# Side-chain changes in a minibinder against the prefoldin alpha subunit

The target is the prefoldin alpha subunit from Tremellomycetes, or possibly one domain of it: MADQKIAQVQGQLQSETVAFQKIENGKSELDLAGIIEARQRLDSQFSENELVLKEFNILKPHNTVYKLIGPGLVPQDASEAKVNVEKRLEFIKSEIQRVESQLKEAESKAARKKEDIILLQQQFQALQAPSGGPQ

The starting binder has 87 residues: MKEFRIVIFKTSDGMYIIRFYDGDNPNFILIEDEDADKNLLNALKALLKIAKKNKGTILIITASRESYEVIKKNPELKEKFEFIIED

Every structure and binding outcome here is a computational prediction, not a measurement.

The site has a strand side and a helical side. The binder's third strand pairs with the target backbone at T64 and Y66, and its first helix rests on target L68 and L73. Its first two strands and the loop between them face the target's helices, where nonpolar V52 and F56 lie among charged E48, E55 and R88.

Each candidate is made from the working design, meaning the best one so far, and compared with it. Changes are always in the binder, and target residues are labelled as such.

## 1. K10E/F28W/N42D/L47T

F28, on the pairing strand, nestles among target E55, F56, L59 and V65. In the first helix, L47 touches target L73 and N42 grazes target L68, G70 and P71. K10 has no lasting contact.

Predicted binding is reduced, and the candidate is dropped. It cannot be placed reliably on the target. Tryptophan may be too large for the pocket, but any of the four changes could be responsible.

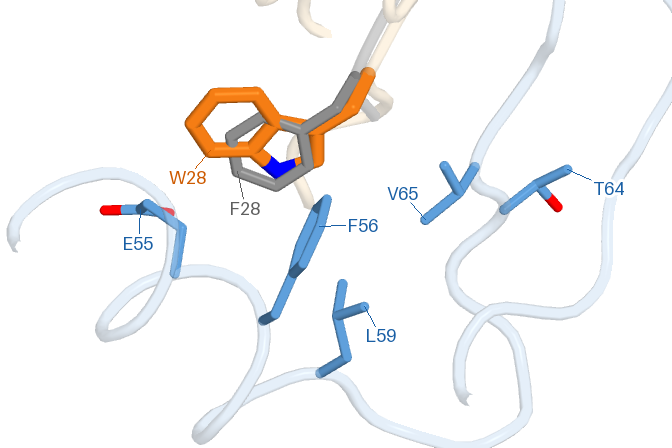
F28W beside target E55, F56, L59 and V65, with the old side chain gray, the new one orange and target residues blue. Throughout, dashed lines are the polar contacts of just the one model drawn; only those that persist from model to model count as bonds in the text.

## 2. F9M/R19K/N25D/L30F

F9 lies against target E48, R19 forms a salt bridge with target E55, N25 hydrogen-bonds to target H62, and L30 touches target F56.

The set is predicted to be tolerated, with no gain, so the starting design stays. K19 and D25 preserve the salt bridge and hydrogen bond. F30 reaches target V52 and V65 as well as F56, but binder F28 loses target F56 and M9 makes no steady contact. Gains and losses may cancel.

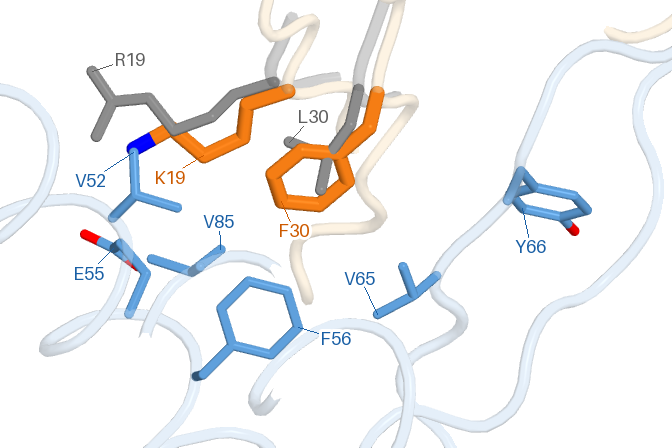
L30F and R19K near target V52, E55, F56 and V65.

## 3. D13L/A46Q

Loop residue D13 touches target Q45 and forms a salt bridge with target R88. A46, in the first helix, rests on target L73.

This is a poorer predicted binder, with no dependable binding arrangement, and it is set aside. Leucine cannot form the salt bridge, and glutamine may crowd a spot that suits alanine. Either could account for the loss.

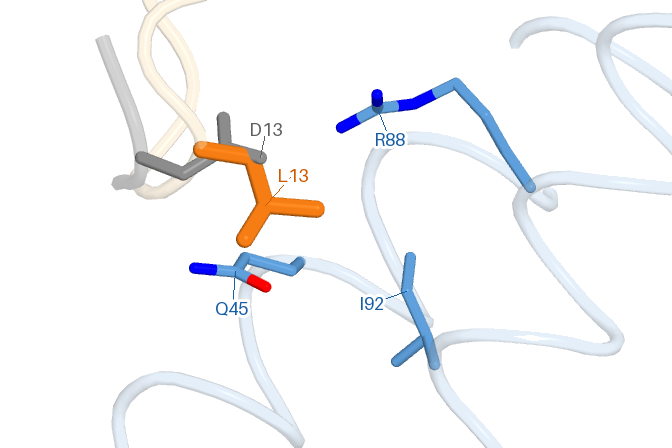
D13L, with the variant overlaid on the earlier design's pose, near target Q45, R88 and I92.

## 4. S12Y/N39I

S12 sits in the same loop, against target R41 and Q45. N39, in the first helix, touches target L68.

The modelled interaction gets weaker, and neither change is kept. The binder's position becomes uncertain, leaving no new contacts to interpret. Tyrosine might be awkward in the loop, but its effect cannot be separated from that of N39I.

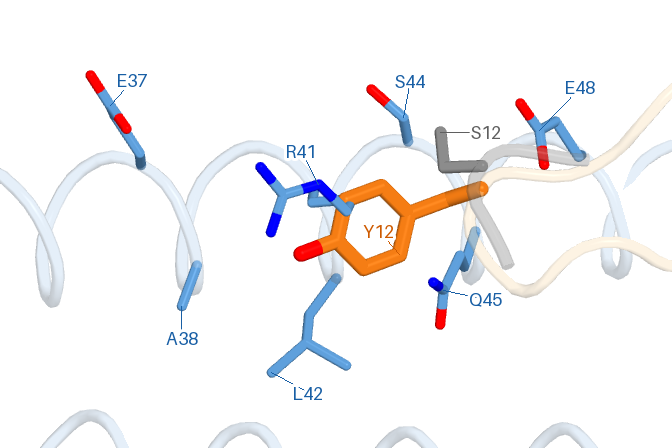
S12Y, with the variant overlaid on the earlier design's pose, near target R41, S44, Q45 and E48.

## 5. M15L

M15, on the second strand, lies against target R88.

Predicted binding is improved, and M15L enters the working design. Leucine keeps that contact, while nearby binder D13 gains a hydrogen bond to target N49. Arginine has a nonpolar stem, and the shorter, less flexible leucine plausibly fits against it while letting the loop settle.

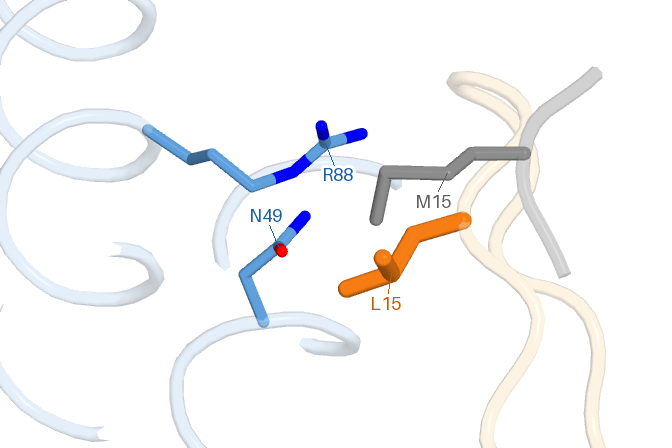
M15L beside target N49 and R88.

## 6. L30W

In the working design, L30 touches target F56, V65 and A81, and its backbone pairs with target Y66.

The change is predicted to be severely damaging, so leucine stays. Backbone pairing survives, but tryptophan lies against target N84, V85 and R88 instead of leucine's partners. Since phenylalanine is accommodated in candidate 2, the likely problem is that the larger double ring no longer fits the hydrophobic patch.

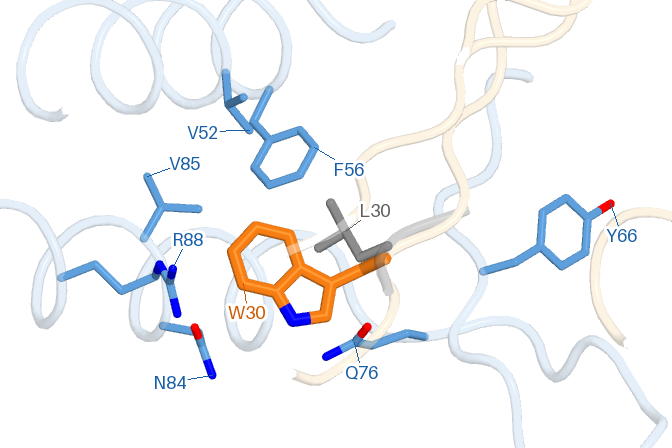
L30W with target F56, Y66, N84, V85 and R88.

## 7. D13K

D13 has its salt bridge with target R88 and its hydrogen bond to target N49, but it also sits near the like charge of target E48.

Predicted binding is greatly reduced, and aspartate is retained. No convincing complex emerges. Lysine would put a positive charge beside target R88, so this isolated change suggests that aspartate's partnerships outweigh any repulsion from target E48.

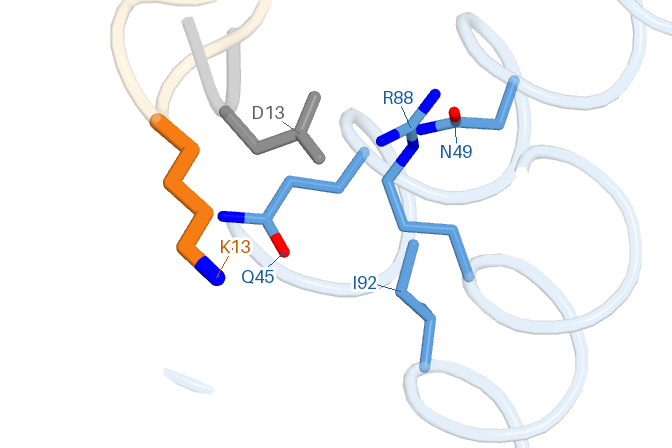
D13K near target Q45, N49, R88 and I92.

## 8. G14E/L15K

Both second-strand residues are near target R88: G14 only brushes it, while L15 rests against it.

The pair is predicted to weaken binding sharply and is discarded. E14 finds no stable partner, and K15 hardly reaches the arginine. Binder T11 and D13 also lose their packing against target E48 and Q45, respectively. Repulsion between lysine and arginine, or the loss of glycine's backbone freedom, may disturb the loop.

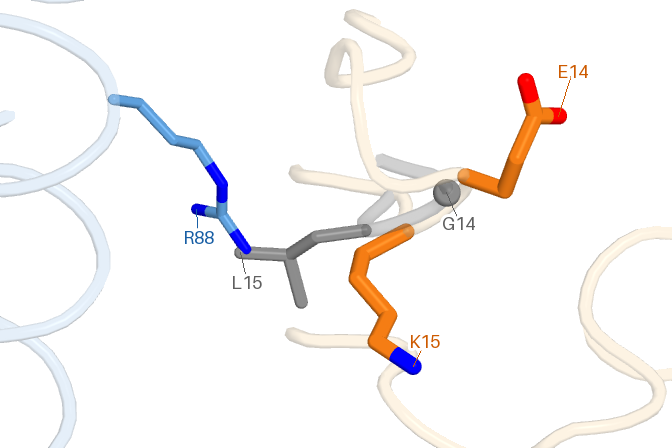
L15K and G14E near target R88, with the old binder overlaid on the new pose.

## 9. F9W/S12D/I17W/F28Q

F9 touches target E48, to which S12 now hydrogen-bonds. I17 covers target V52, and F28 fills the pocket lined by target F56, L59 and V65.

The result is a much poorer predicted binder that lacks a reliable placement and goes no further. Possible causes include two bulky tryptophans, an acid facing target E48, and a polar glutamine in a largely hydrophobic pocket. None can be singled out.

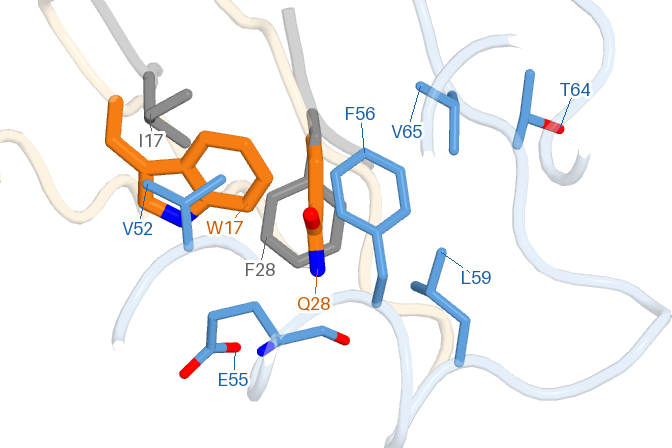
F28Q and I17W with target V52, E55, F56, L59 and V65.

## 10. L15F/F20H/N39D/I50L

L15, F20 and N39 lie against target R88, Y66 and L68, respectively. I50, in the first helix, just reaches target L73.

The modelled interaction gets much weaker, so the working design stands. F15 and D39 keep their partners, but H20 only grazes target Y66 and L50 has no steady contact. Binder D13 loses its hydrogen bond to target N49. Phenylalanine may displace the loop, and the smaller, more polar histidine may cover the target tyrosine poorly.

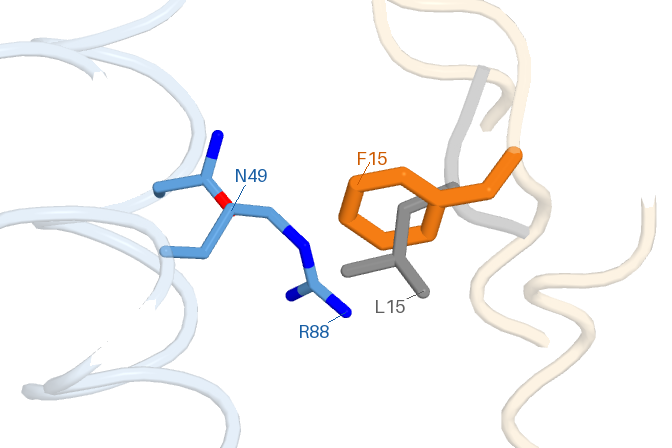
L15F beside target N49 and R88.

## 11. R19E/E32S

R19, on the second strand, forms the salt bridge with target E55. Loop residue E32 hydrogen-bonds to target N84.

Predicted binding is essentially unchanged, and the pair is not adopted. S32 keeps the hydrogen bond, and binder L30 gains contact with target N84. E19 now faces a like charge with no evident net cost, which suggests that this salt bridge contributes little.

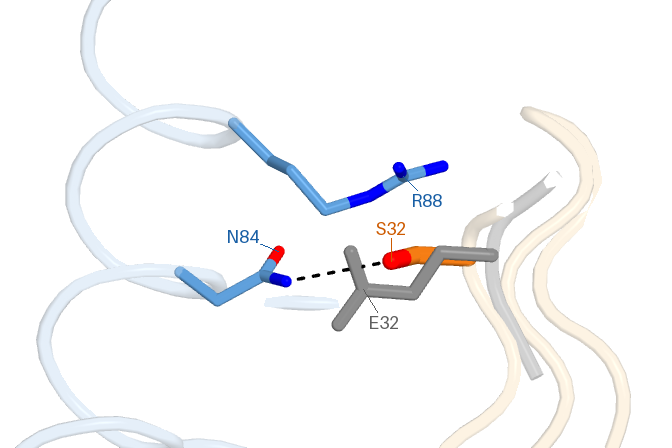
E32S near target N84 and R88.

## 12. P26L/F28Y

Both positions belong to the pairing strand. The backbone of P26 hydrogen-bonds to target N63, and F28 sits among target E55, F56, L59 and V65.

The pair is predicted to strengthen binding, and both changes join M15L in the working design. Y28 keeps the hydrophobic contacts and strand pairing while adding a hydrogen bond to target E55. L26 retains the backbone bond, although binder N25 lets go of target H62. The tyrosine hydroxyl is an appealing explanation, but removing proline from a strand could also help.

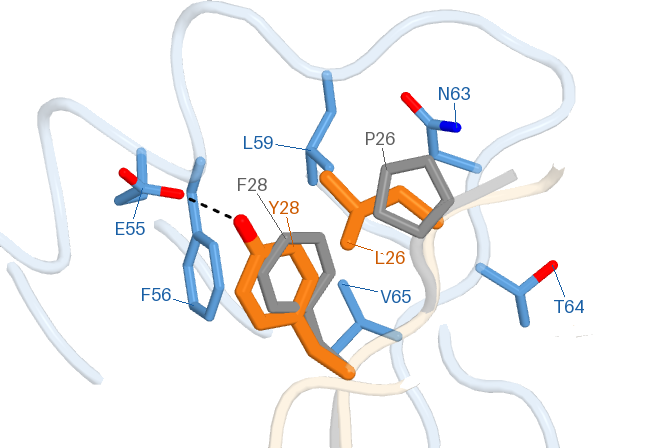
F28Y and P26L with target E55, F56, L59, N63 and V65.

## 13. N42I

N42, in the first helix, makes only glancing contact with target L68 and G70.

The modelled interaction stays about as strong, and the working design keeps asparagine. Isoleucine does settle against target L68 and P71, a sensible nonpolar match, but the added contact brings no clear benefit alone.

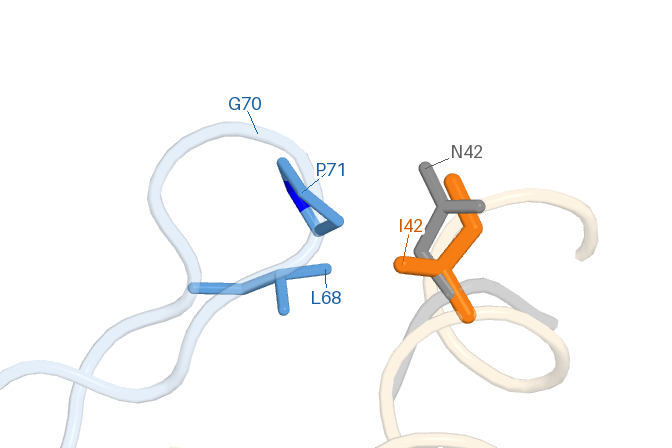
N42I beside target L68, G70 and P71.

## 14. N39E

N39 lies roughly one helical turn earlier, against target L68.

This change is predicted to be tolerated without any advantage, so it is not taken up. Glutamate touches the same leucine, probably through its methylene groups, with the charge left toward solvent.

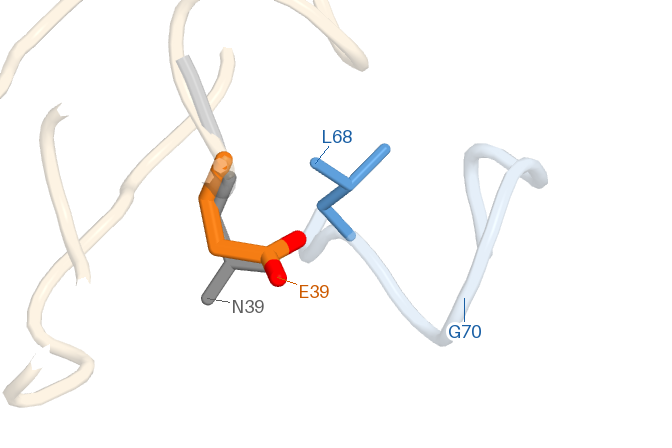
N39E near target L68 and G70.

## 15. N39Y

The same asparagine beside target L68 now becomes an aromatic residue.

Predicted binding is about the same, leaving the working design as it is. Tyrosine also rests on target L68. Similar results for an amide, an acid and a ring suggest that this contact is not very selective.

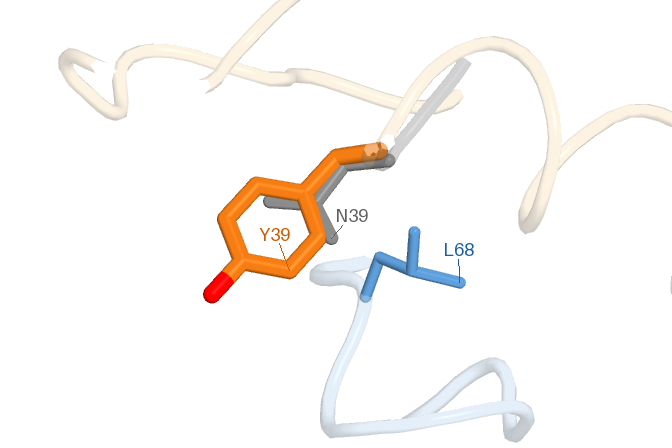
N39Y beside target L68.

## 16. D13Y/Y28W

D13 engages target Q45, N49 and R88. Y28 hydrogen-bonds to target E55 and sits against target F56, L59 and V65.

Together the changes are predicted to be highly damaging, and they are rejected. The binder has no trustworthy position on the target. Both removed side chains seem useful: position 13 loses the charge that pairs with target R88, and position 28 trades its hydroxyl for bulk. Their shares of the loss are unknown.

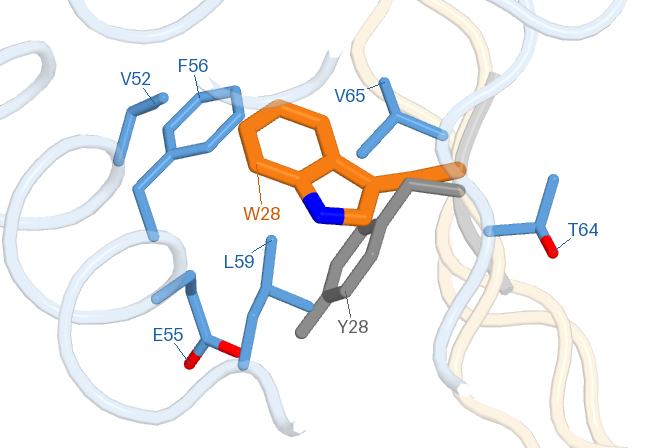
Y28W among target V52, E55, F56, L59 and V65.

## 17. S12H/L26Y

S12 hydrogen-bonds to target E48 through both backbone and side chain. L26 makes a backbone hydrogen bond to target N63.

The candidate is neither a better nor a poorer predicted binder, and it is not carried forward. Both new residues preserve those bonds and add packing against the same partners. Binder N25 and N27 also gain contacts along target H62 to T64. The contacts do not explain why no improvement follows.

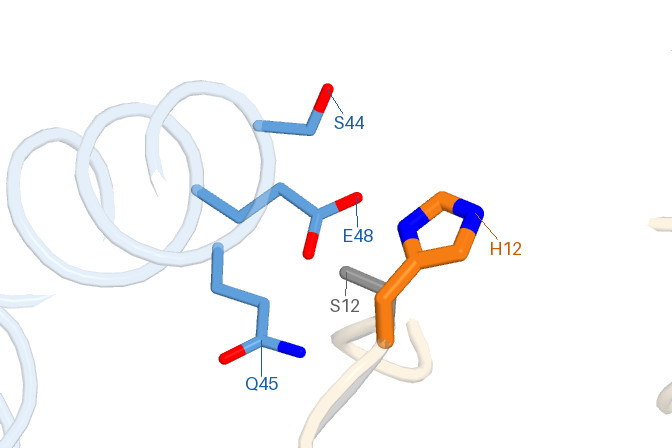
S12H near target S44, Q45 and E48.

## 18. I17L/E32D/N39E/N42I

I17, on the second strand, touches target V52, and E32 now forms a salt bridge with target R88. N39 rests on target L68, which N42 only skims.

The combination is predicted to be advantageous and becomes the working design. L17 reaches target E55 and F56 as well as V52, and binder L15 also gains target V52. D32 gives up the salt bridge, E39 stays on target L68, and I42 meets target L68 and P71. Because N39E and N42I are each neutral alone, fuller packing by L17 is a plausible cause, though E32D or a joint effect cannot be excluded.

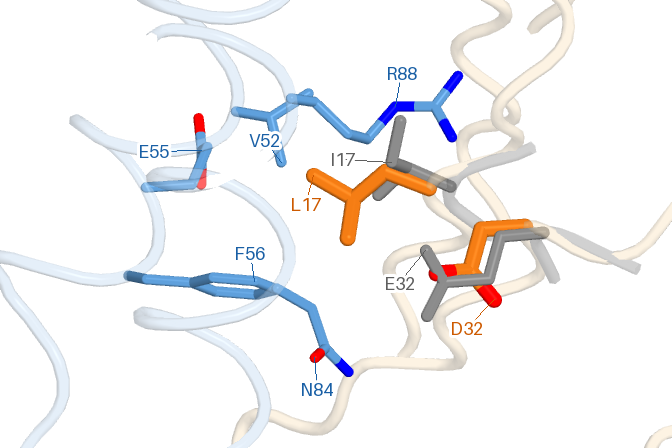
I17L and E32D with target V52, E55, F56, N84 and R88.

## The resulting design and what the target wants

The best design overall carries M15L/I17L/P26L/F28Y/E32D/N39E/N42I. It is a far better predicted binder than the start, and its interface is modelled with confidence.

Its sequence is: MKEFRIVIFKTSDGLYLIRFYDGDNLNYILIDDEDADKELLIALKALLKIAKKNKGTILIITASRESYEVIKKNPELKEKFEFIIED

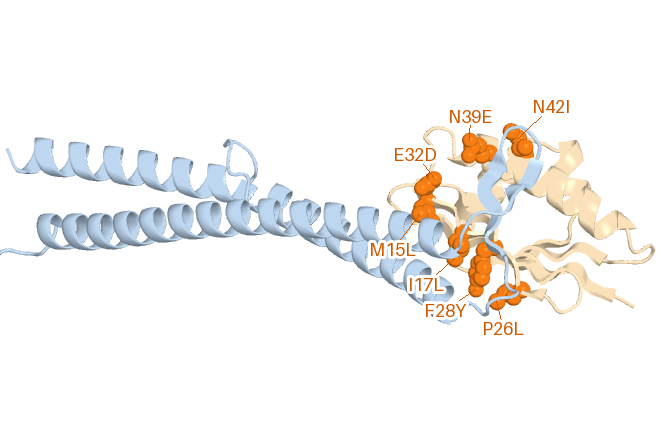
The whole final complex, with the target pale blue, the binder pale orange and side chains that differ from the start as orange spheres.

The predictions favor a binder strand that pairs with target T64 and Y66 and carries well-sized hydrophobic side chains. Tyrosine at binder position 28 fills the pocket of target F56, L59 and V65 while hydrogen-bonding to target E55. Leucines at 15, 17 and 30 cover the surface around target V52, F56 and R88, and F20 rests on target Y66. In the loop, they favor aspartate at 13, facing target R88 and N49.

There is more freedom elsewhere in the binder. Position 39 accepts asparagine, glutamate or tyrosine, position 42 accepts asparagine or isoleucine, and the salt bridges from 19 and 32 appear dispensable.

The predictions argue most clearly against lysine at 13 and tryptophan at 30, each tested alone. Leucine or tyrosine at 13, lysine or phenylalanine at 15, tryptophan at 17, and tryptophan or glutamine at 28 also look risky, although that evidence comes only from combined changes.